Interviewer: The target is the DUF6471 domain-containing protein from Neisseria lactamica: MNKEVQQAWRDKAKGIVKSEMALRNMGYAELAERLKLLGIDENPPNLSNKICRGAFGADFMLQVLTAIGCERVHLK

The starting nanobody is: QVQLVESGGGLVQAGGSLRLSCGASGTTSPIEIAGWYRQASGKQRELVASIFGVDIIHYADSVKGRFTISRDNAKNTVYLQMNSLKPEDTAVYYCKALIKESPRLYEYWGQGTQVTVSS

A model of the two together, with the target as the first chain:
């Protein structure tokens, strides 16, 4: 397994989520409150850890992007 | 200015029903995500029900099977149908809506509507 390539992909996933949050001035406390409206109960430290690892599932990525109002993601 | 206008609260006997409405005015942007909260006297505000789209719906355990959240996108309005009401449902009910004004999703609150359930 090429762990360097796996890490690069995780870094890309992290970067997309963090950049879309930053564009909207979105902090983890506010994100946690919005996720509750989507039926997801996460505390801010757990959200931060999960996003920073970049190894989150596709469903989690959709939940975050939906909560912050992101409709489209550019891969390049 | 965007405002959420709540209606439908009132006094009802236990076992009765009420339907709350929350309409967005001052904007043509659709409500993206919405929820109903309630606050009983001396208690913290709690989420009762929430809706995104047609299929992402969440209810607090205390209201499951009795309350139904729904929306009418043509009227930009969210509803809470409250059946089998109990005295413990007595509270001020607040609508919260997230409305997109690019690039951000902005949060708005209604002023609240009183629901009182007599035994």
């Amino acid at each position: 397994m090429n762990k360097e390539v796996q890490q690069a992909w995780r870094d890309k996933a992290k970067g997309i989520v963090k950049s879309e949050m930053a564009l909207r001035n979105m902090g983890y406390a506010e994100l946690a409150e919005r996720l509750k409206l989507l039926g997801i109960d996460e505390n801010p430290p757990n959200l931060s850890n999960k996003i920073c690892r970049g190894a989150f599932g596709a469903d989690f990525m959709l939940q975050v992007l939906t909560a912050i109002g992101c409709e489209r993601v550019h891969l390049k | 200015q965007v405002q959420l206008v709540e209606s439908g609260g009132g006094l009802v006997q236990a076992g009765g029903s009420l339907r709350l409405s929350c309409g967005a005015s001052g904007t043509t942007s659709p409500i993206e995500i919405a929820g109903w909260y309630r606050q009983a006297s001396g208690k913290q505000r709690e989420l009762v029900a929430s809706i995104f789209g047609v299929d992402i719906i969440h209810y607090a355990d205390s209201v499951k099977g009795r309350f139904t959240i729904s929306r009418d996108n043509a009227k930009n309005t969210v509803y809470l149908q409250m059946n089998s009401l109990k005295p413990e449902d007595t509270a001020v009910y607040y609508c919260k809506a997230l409305i997109k004004e690019s690039p951000r999703l902005y949060e708005y609150w209604g002023q609240g509507t009183q629901v009182t359930v007599s035994s």

Designer: All structures here are modeled, and every effect on binding is a prediction drawn from them.

Interviewer: Numbering sequentially along each chain, what do the binder replacements H58Y and E101R do?

Designer: Predicted affinity rises, so this variant becomes the reference. In CDR2, Y58 rests against target G39 as histidine did, while CDR3 position 101 has no stable contact either way. Binder I33, L47 and P103 gain contacts and F52 and K100 lose some, leaving the cause unclear.

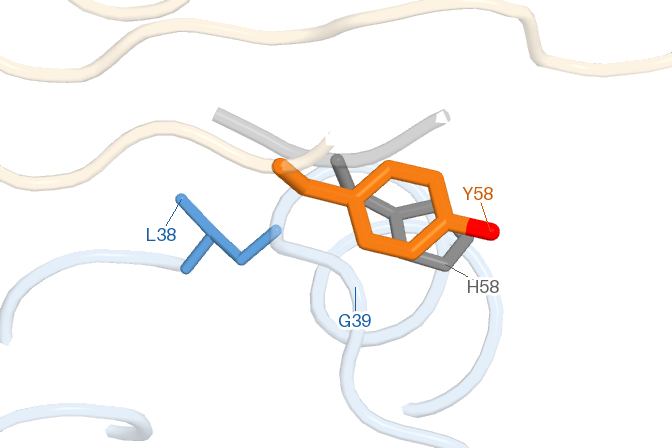
H58Y near target L38 and G39, with the old side chain gray, the new orange and target residues blue. Dashes in these pictures mark polar contacts in a single prediction; some don't hold up in repeat predictions, and the text doesn't count them.

Interviewer: What about K100R and E107P in CDR3?

Designer: They are expected to enhance affinity, and both carry forward. R100 keeps lysine's hydrogen bond to the target's G69 backbone and salt bridge to E71, and adds packing against E71. P107 grazes target E30 and R34, where glutamate made no lasting contact. Arginine's broader tip or proline's rigidity could help.

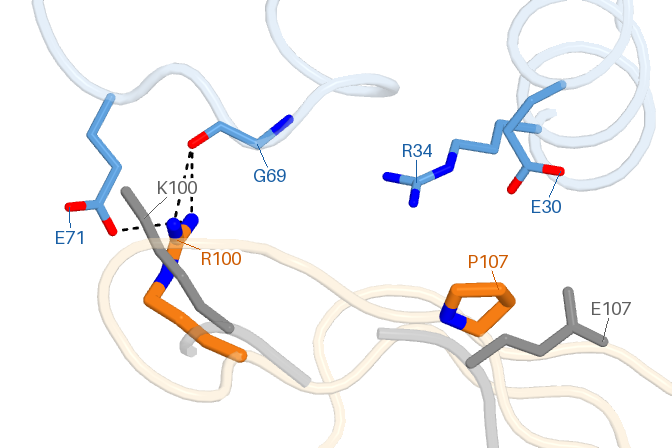
K100R and E107P with target E30, R34, G69 and E71.

Interviewer: And P30T with Y106N?

Designer: These are predicted to be tolerated, without gain, so the reference stays. CDR1 position 30 remains out of contact, and N106 only brushes target R34, as tyrosine did.

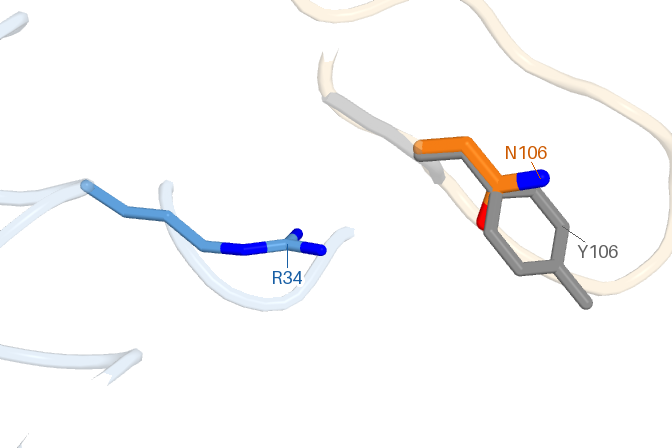
Y106N beside target R34.

Interviewer: How do F52L and R104H fare?

Designer: Predicted affinity holds about level, and neither is kept. Leucine covers target L38 and T66 as phenylalanine did, suggesting the ring is dispensable. H104 still leans on target R24 but loses the hydrogen bond to L23's backbone.

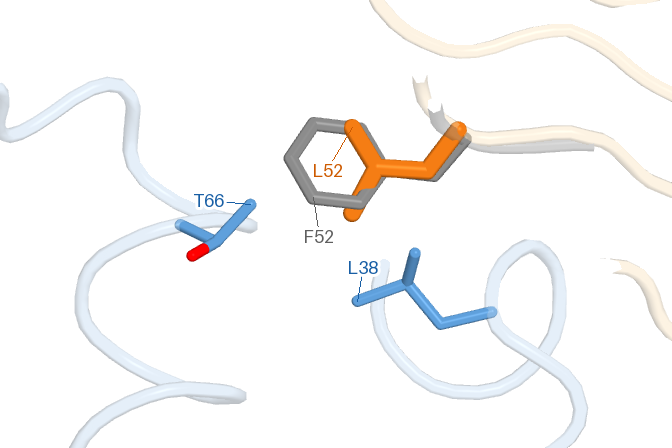
F52L with target L38 and T66.

Interviewer: Take I33V, A34G, S102R and Y106N together.

Designer: That variant is superior by the score and becomes the reference. R102 forms a salt bridge with target E71, where serine had no steady partner. In CDR1, V33 retains contact with target L37 and L38, and G34 skims L37 as alanine did. N106 still grazes target R34. The added charge pairing is a plausible contributor, but four replacements share the result.

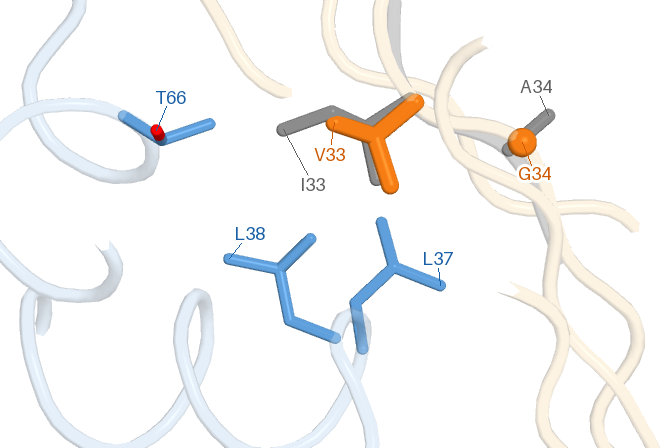
I33V and A34G near target L37, L38 and T66.

Interviewer: What follows from F52T and G53A?

Designer: The score is essentially unchanged, as is the reference. Threonine loses target T66 and only brushes L38, while position 53 stays clear of the target. This CDR2 packing apparently contributes little.

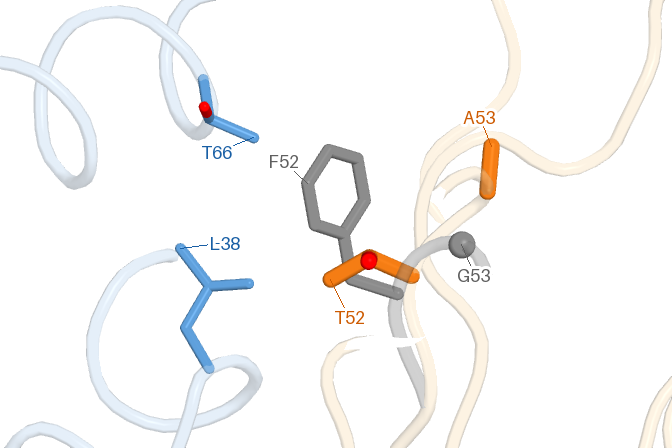
F52T and G53A near target L38 and T66.

Interviewer: Consider V33T, G34R, Y58H and R100K.

Designer: Predicted affinity falls, so they are dropped. K100 keeps the salt bridge to target E71 but loses arginine's packing and its bond to G69. Binder R102 loses its bridge too. The other three keep their contacts, although threonine brings a polar group against target L37 and L38, which may suit them less.

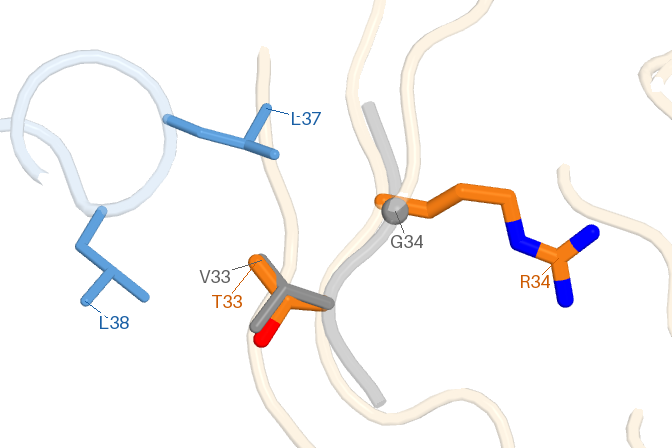
V33T and G34R beside target L37 and L38.

Interviewer: What about K96R, L98S, R104S and L105G?

Designer: They are predicted to be severely damaging, with no reliable binding arrangement. In the reference, K96 and L98 touch target L37, L98 and L105 engage R34, and R104 bonds to L23 and R24. Stripping out both leucines probably removes important hydrophobic support.

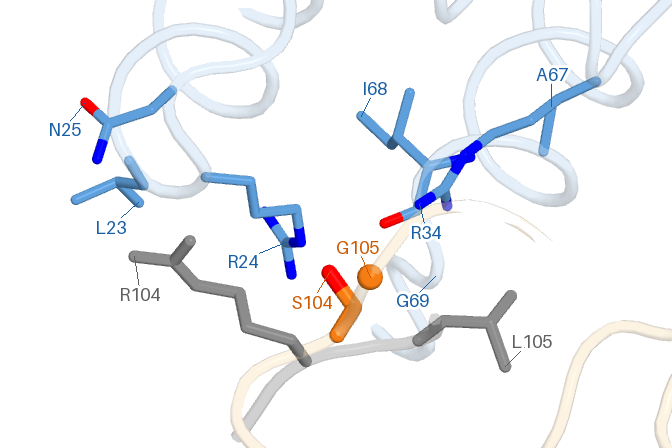
R104S and L105G overlaid on the reference pose, near target L23, R24, R34 and G69.

Interviewer: And A97P with L105Y?

Designer: Predicted affinity falls sharply, and the complex cannot be modeled with confidence. A97 only grazed target L37, whereas L105 lay against G69 and bonded through its backbone to R34. Proline might distort the base of CDR3, or tyrosine might be too bulky.

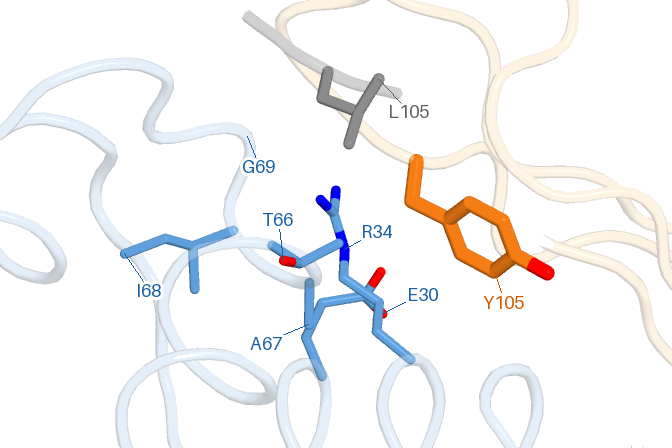
L105Y overlaid on the reference pose, near target R34, I68 and G69.

Interviewer: How about G34N and K96R?

Designer: This variant is inferior by the score. N34 still skims target L37 and R96 still presses against it, so the contacts offer no explanation.

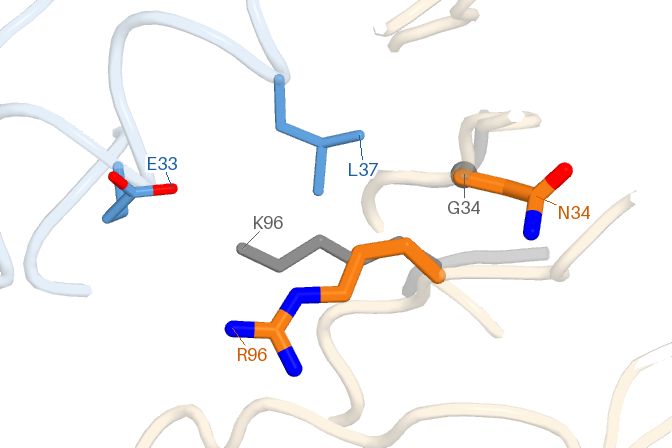
K96R and G34N near target E33 and L37.

Interviewer: What happens with G34F and L105P?

Designer: They are expected to reduce affinity greatly. Both positions keep their contacts, but binder L98 leaves target R34, and R100 loses its bond to G69 and packing against E71. Binder R104 gains contacts with target N25, M26 and E30. Either replacement may be displacing CDR3.

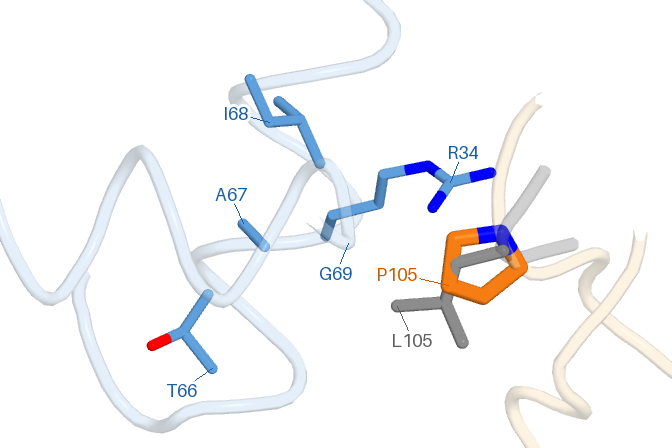
L105P near target R34, I68 and G69.

Interviewer: And R100V with P107D?

Designer: Predicted affinity falls steeply. Valine, short and uncharged, loses all of arginine's contacts with target G69 and E71. D107 gains a salt bridge to target R34 but sits near the like-charged E30, and binder L98 loses R34. The new bridge apparently cannot compensate.

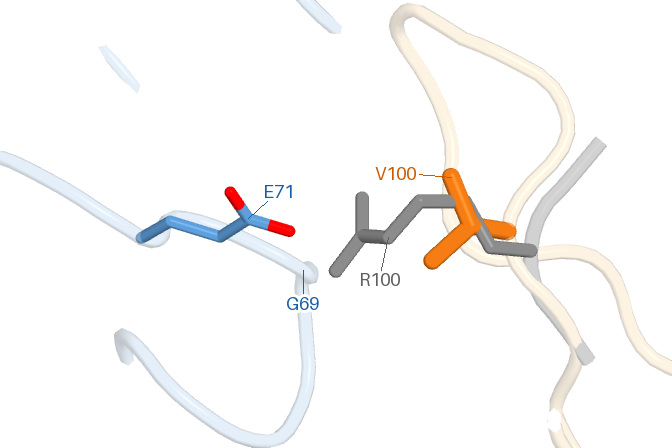
R100V with target G69 and E71.

Interviewer: What do R104P and N106D do?

Designer: They are predicted to be damaging. Proline gives up arginine's contacts with target L23 and R24, and binder R102 loses its bridge to E71. D106 merely brushes target R34, as asparagine did. Loop strain or the added negative charge could also matter.

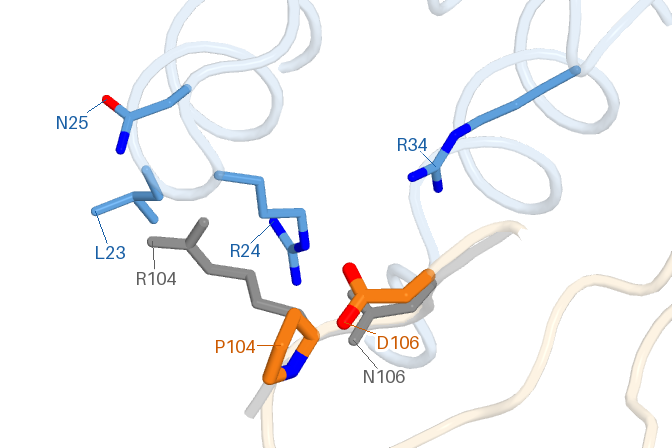
R104P and N106D near target L23, R24 and R34.

Interviewer: Consider V33I and L98I.

Designer: The variant is far inferior by the score. I33 touches target L37 and L38 as valine did, while I98 keeps L37 but loses R34. Earlier references carried I33, so I suspect position 98, where isoleucine branches closer to the backbone than leucine.

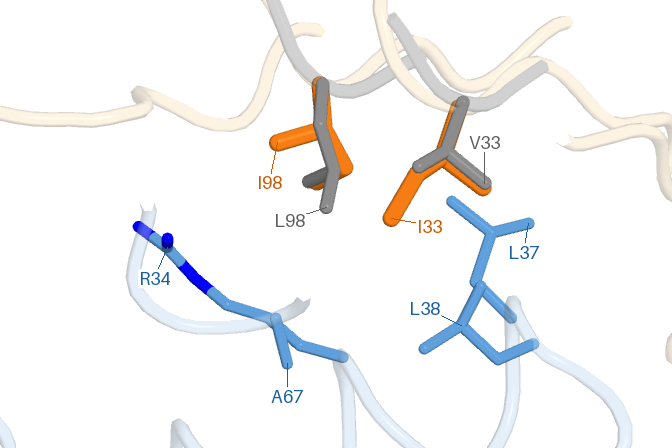
V33I and L98I with target R34, L37 and L38.

Interviewer: What about S50A, Y58H, R102L and L105T?

Designer: A large fall in affinity is predicted, and no dependable pose emerges. Alanine lacks the hydroxyl with which S50 bonded to the target's L37 backbone, and leucine cannot pair with E71. The residues facing target G39 and G69 change too, so blame cannot be assigned.

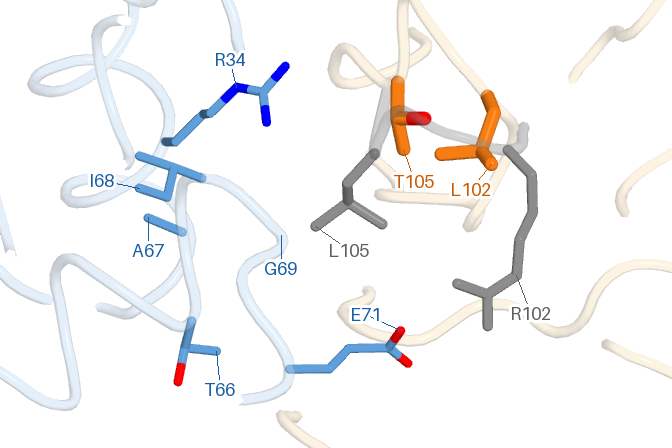
L105T and R102L overlaid on the reference pose, near target R34, G69 and E71.

Interviewer: And P103G with R104I?

Designer: These are predicted to be tolerated, and the reference stands. Position 103 stays out of contact, I104 loses target L23 and R24, and binder R102 loses its bridge to E71. Those contacts therefore look expendable, and their loss alone seems not to explain the R104P variant.

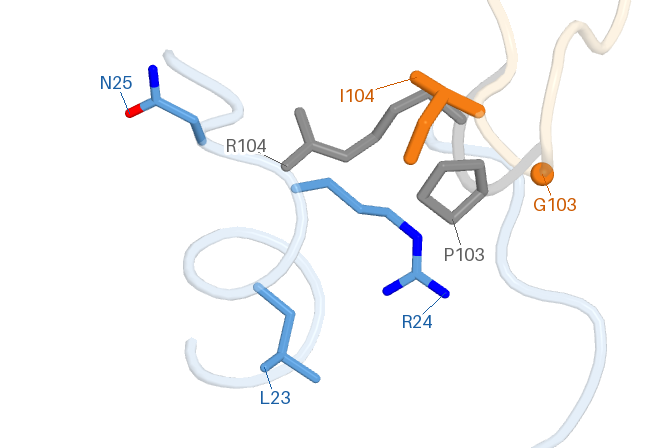
R104I and P103G near target L23, R24 and N25.

Interviewer: How do Y58H, A97M, L98Y and P107F fare?

Designer: They are expected to reduce affinity substantially. H58 keeps target G39, M97 loses a faint touch on L37, Y98 keeps R34 and L37, and F107 settles against E30. Despite new contacts elsewhere, binder V33 loses target L38 and K96 loses L37. The larger side chains may disturb the fit around those leucines.

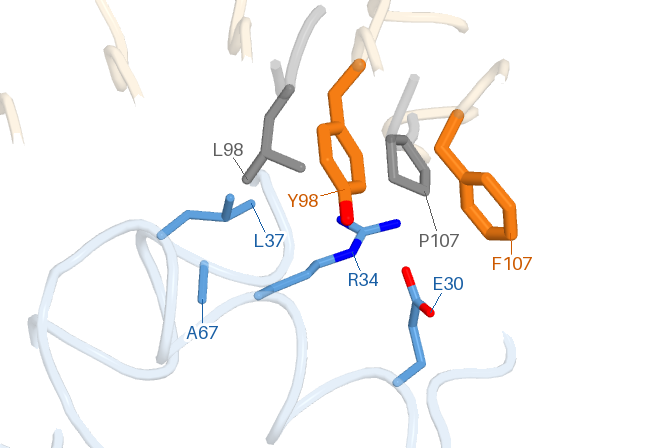
L98Y and P107F with target E30, R34 and L37.

Interviewer: Take R102L and L105I.

Designer: Predicted affinity falls. L102 forfeits the bridge to target E71. I105 retains R34 and G69 and adds I68, while binder F52 loses target L38. Since that bridge could be lost without cost before, isoleucine's shape may matter, though the two are not separated.

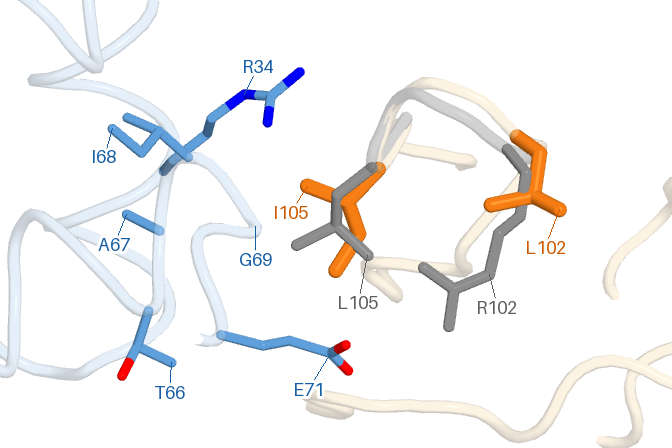
L105I and R102L near target R34, I68, G69 and E71.

Interviewer: And F52M, R102P, R104N and L105D?

Designer: The combination is predicted to be very damaging, leaving no trustworthy pose. These positions contacted target L38 and T66, E71, L23 and R24, and R34 and G69, respectively. Aspartate puts charge where leucine packed, and proline may constrain the loop.

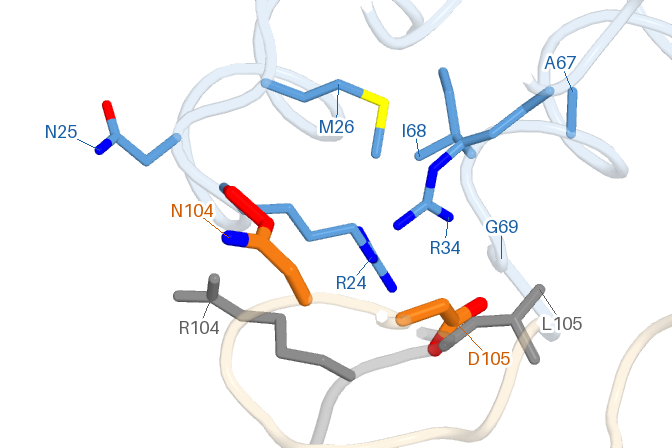
L105D and R104N overlaid on the reference pose, near target R24, R34 and G69.

Interviewer: Which design is best overall?

Designer: The reference carrying I33V, A34G, H58Y, K100R, E101R, S102R, Y106N and E107P. It is far superior to the start by the score, with a confidently modeled interface: QVQLVESGGGLVQAGGSLRLSCGASGTTSPIEVGGWYRQASGKQRELVASIFGVDIIYYADSVKGRFTISRDNAKNTVYLQMNSLKPEDTAVYYCKALIRRRPRLNPYWGQGTQVTVSS

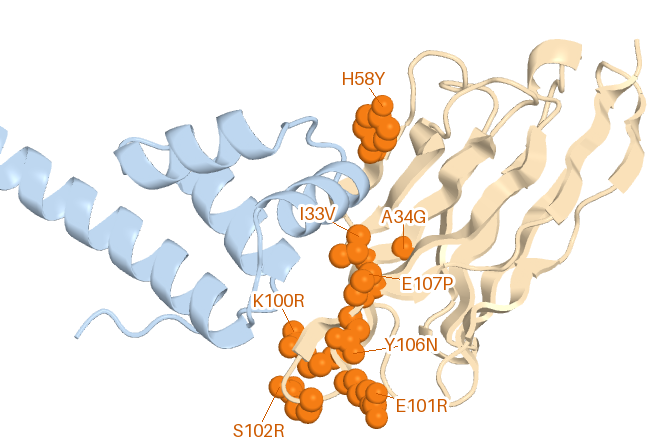
The final complex, with target pale blue, binder pale orange and side chains differing from the start as orange spheres.

Interviewer: What does this target want from a binder?

Designer: The predictions favor nonpolar cover for the target's helical L37 and L38, from binder V33, L47, L98 and the hydrocarbon stem of K96, with S50 bonding to L37's backbone. They favor leucine at binder 98 and 105, beside target R34, and arginine at 100, reaching G69 and E71. Tyrosine at 58, facing target G39, accompanies a gain. Binder positions 52 and 104 accept several side chains, and R102's salt bridge seems optional.

They disfavor replacing either CDR3 leucine, even with isoleucine, losing R100, or putting anything larger than alanine at binder 34. Each warning comes from combined replacements, so individual effects remain inferred.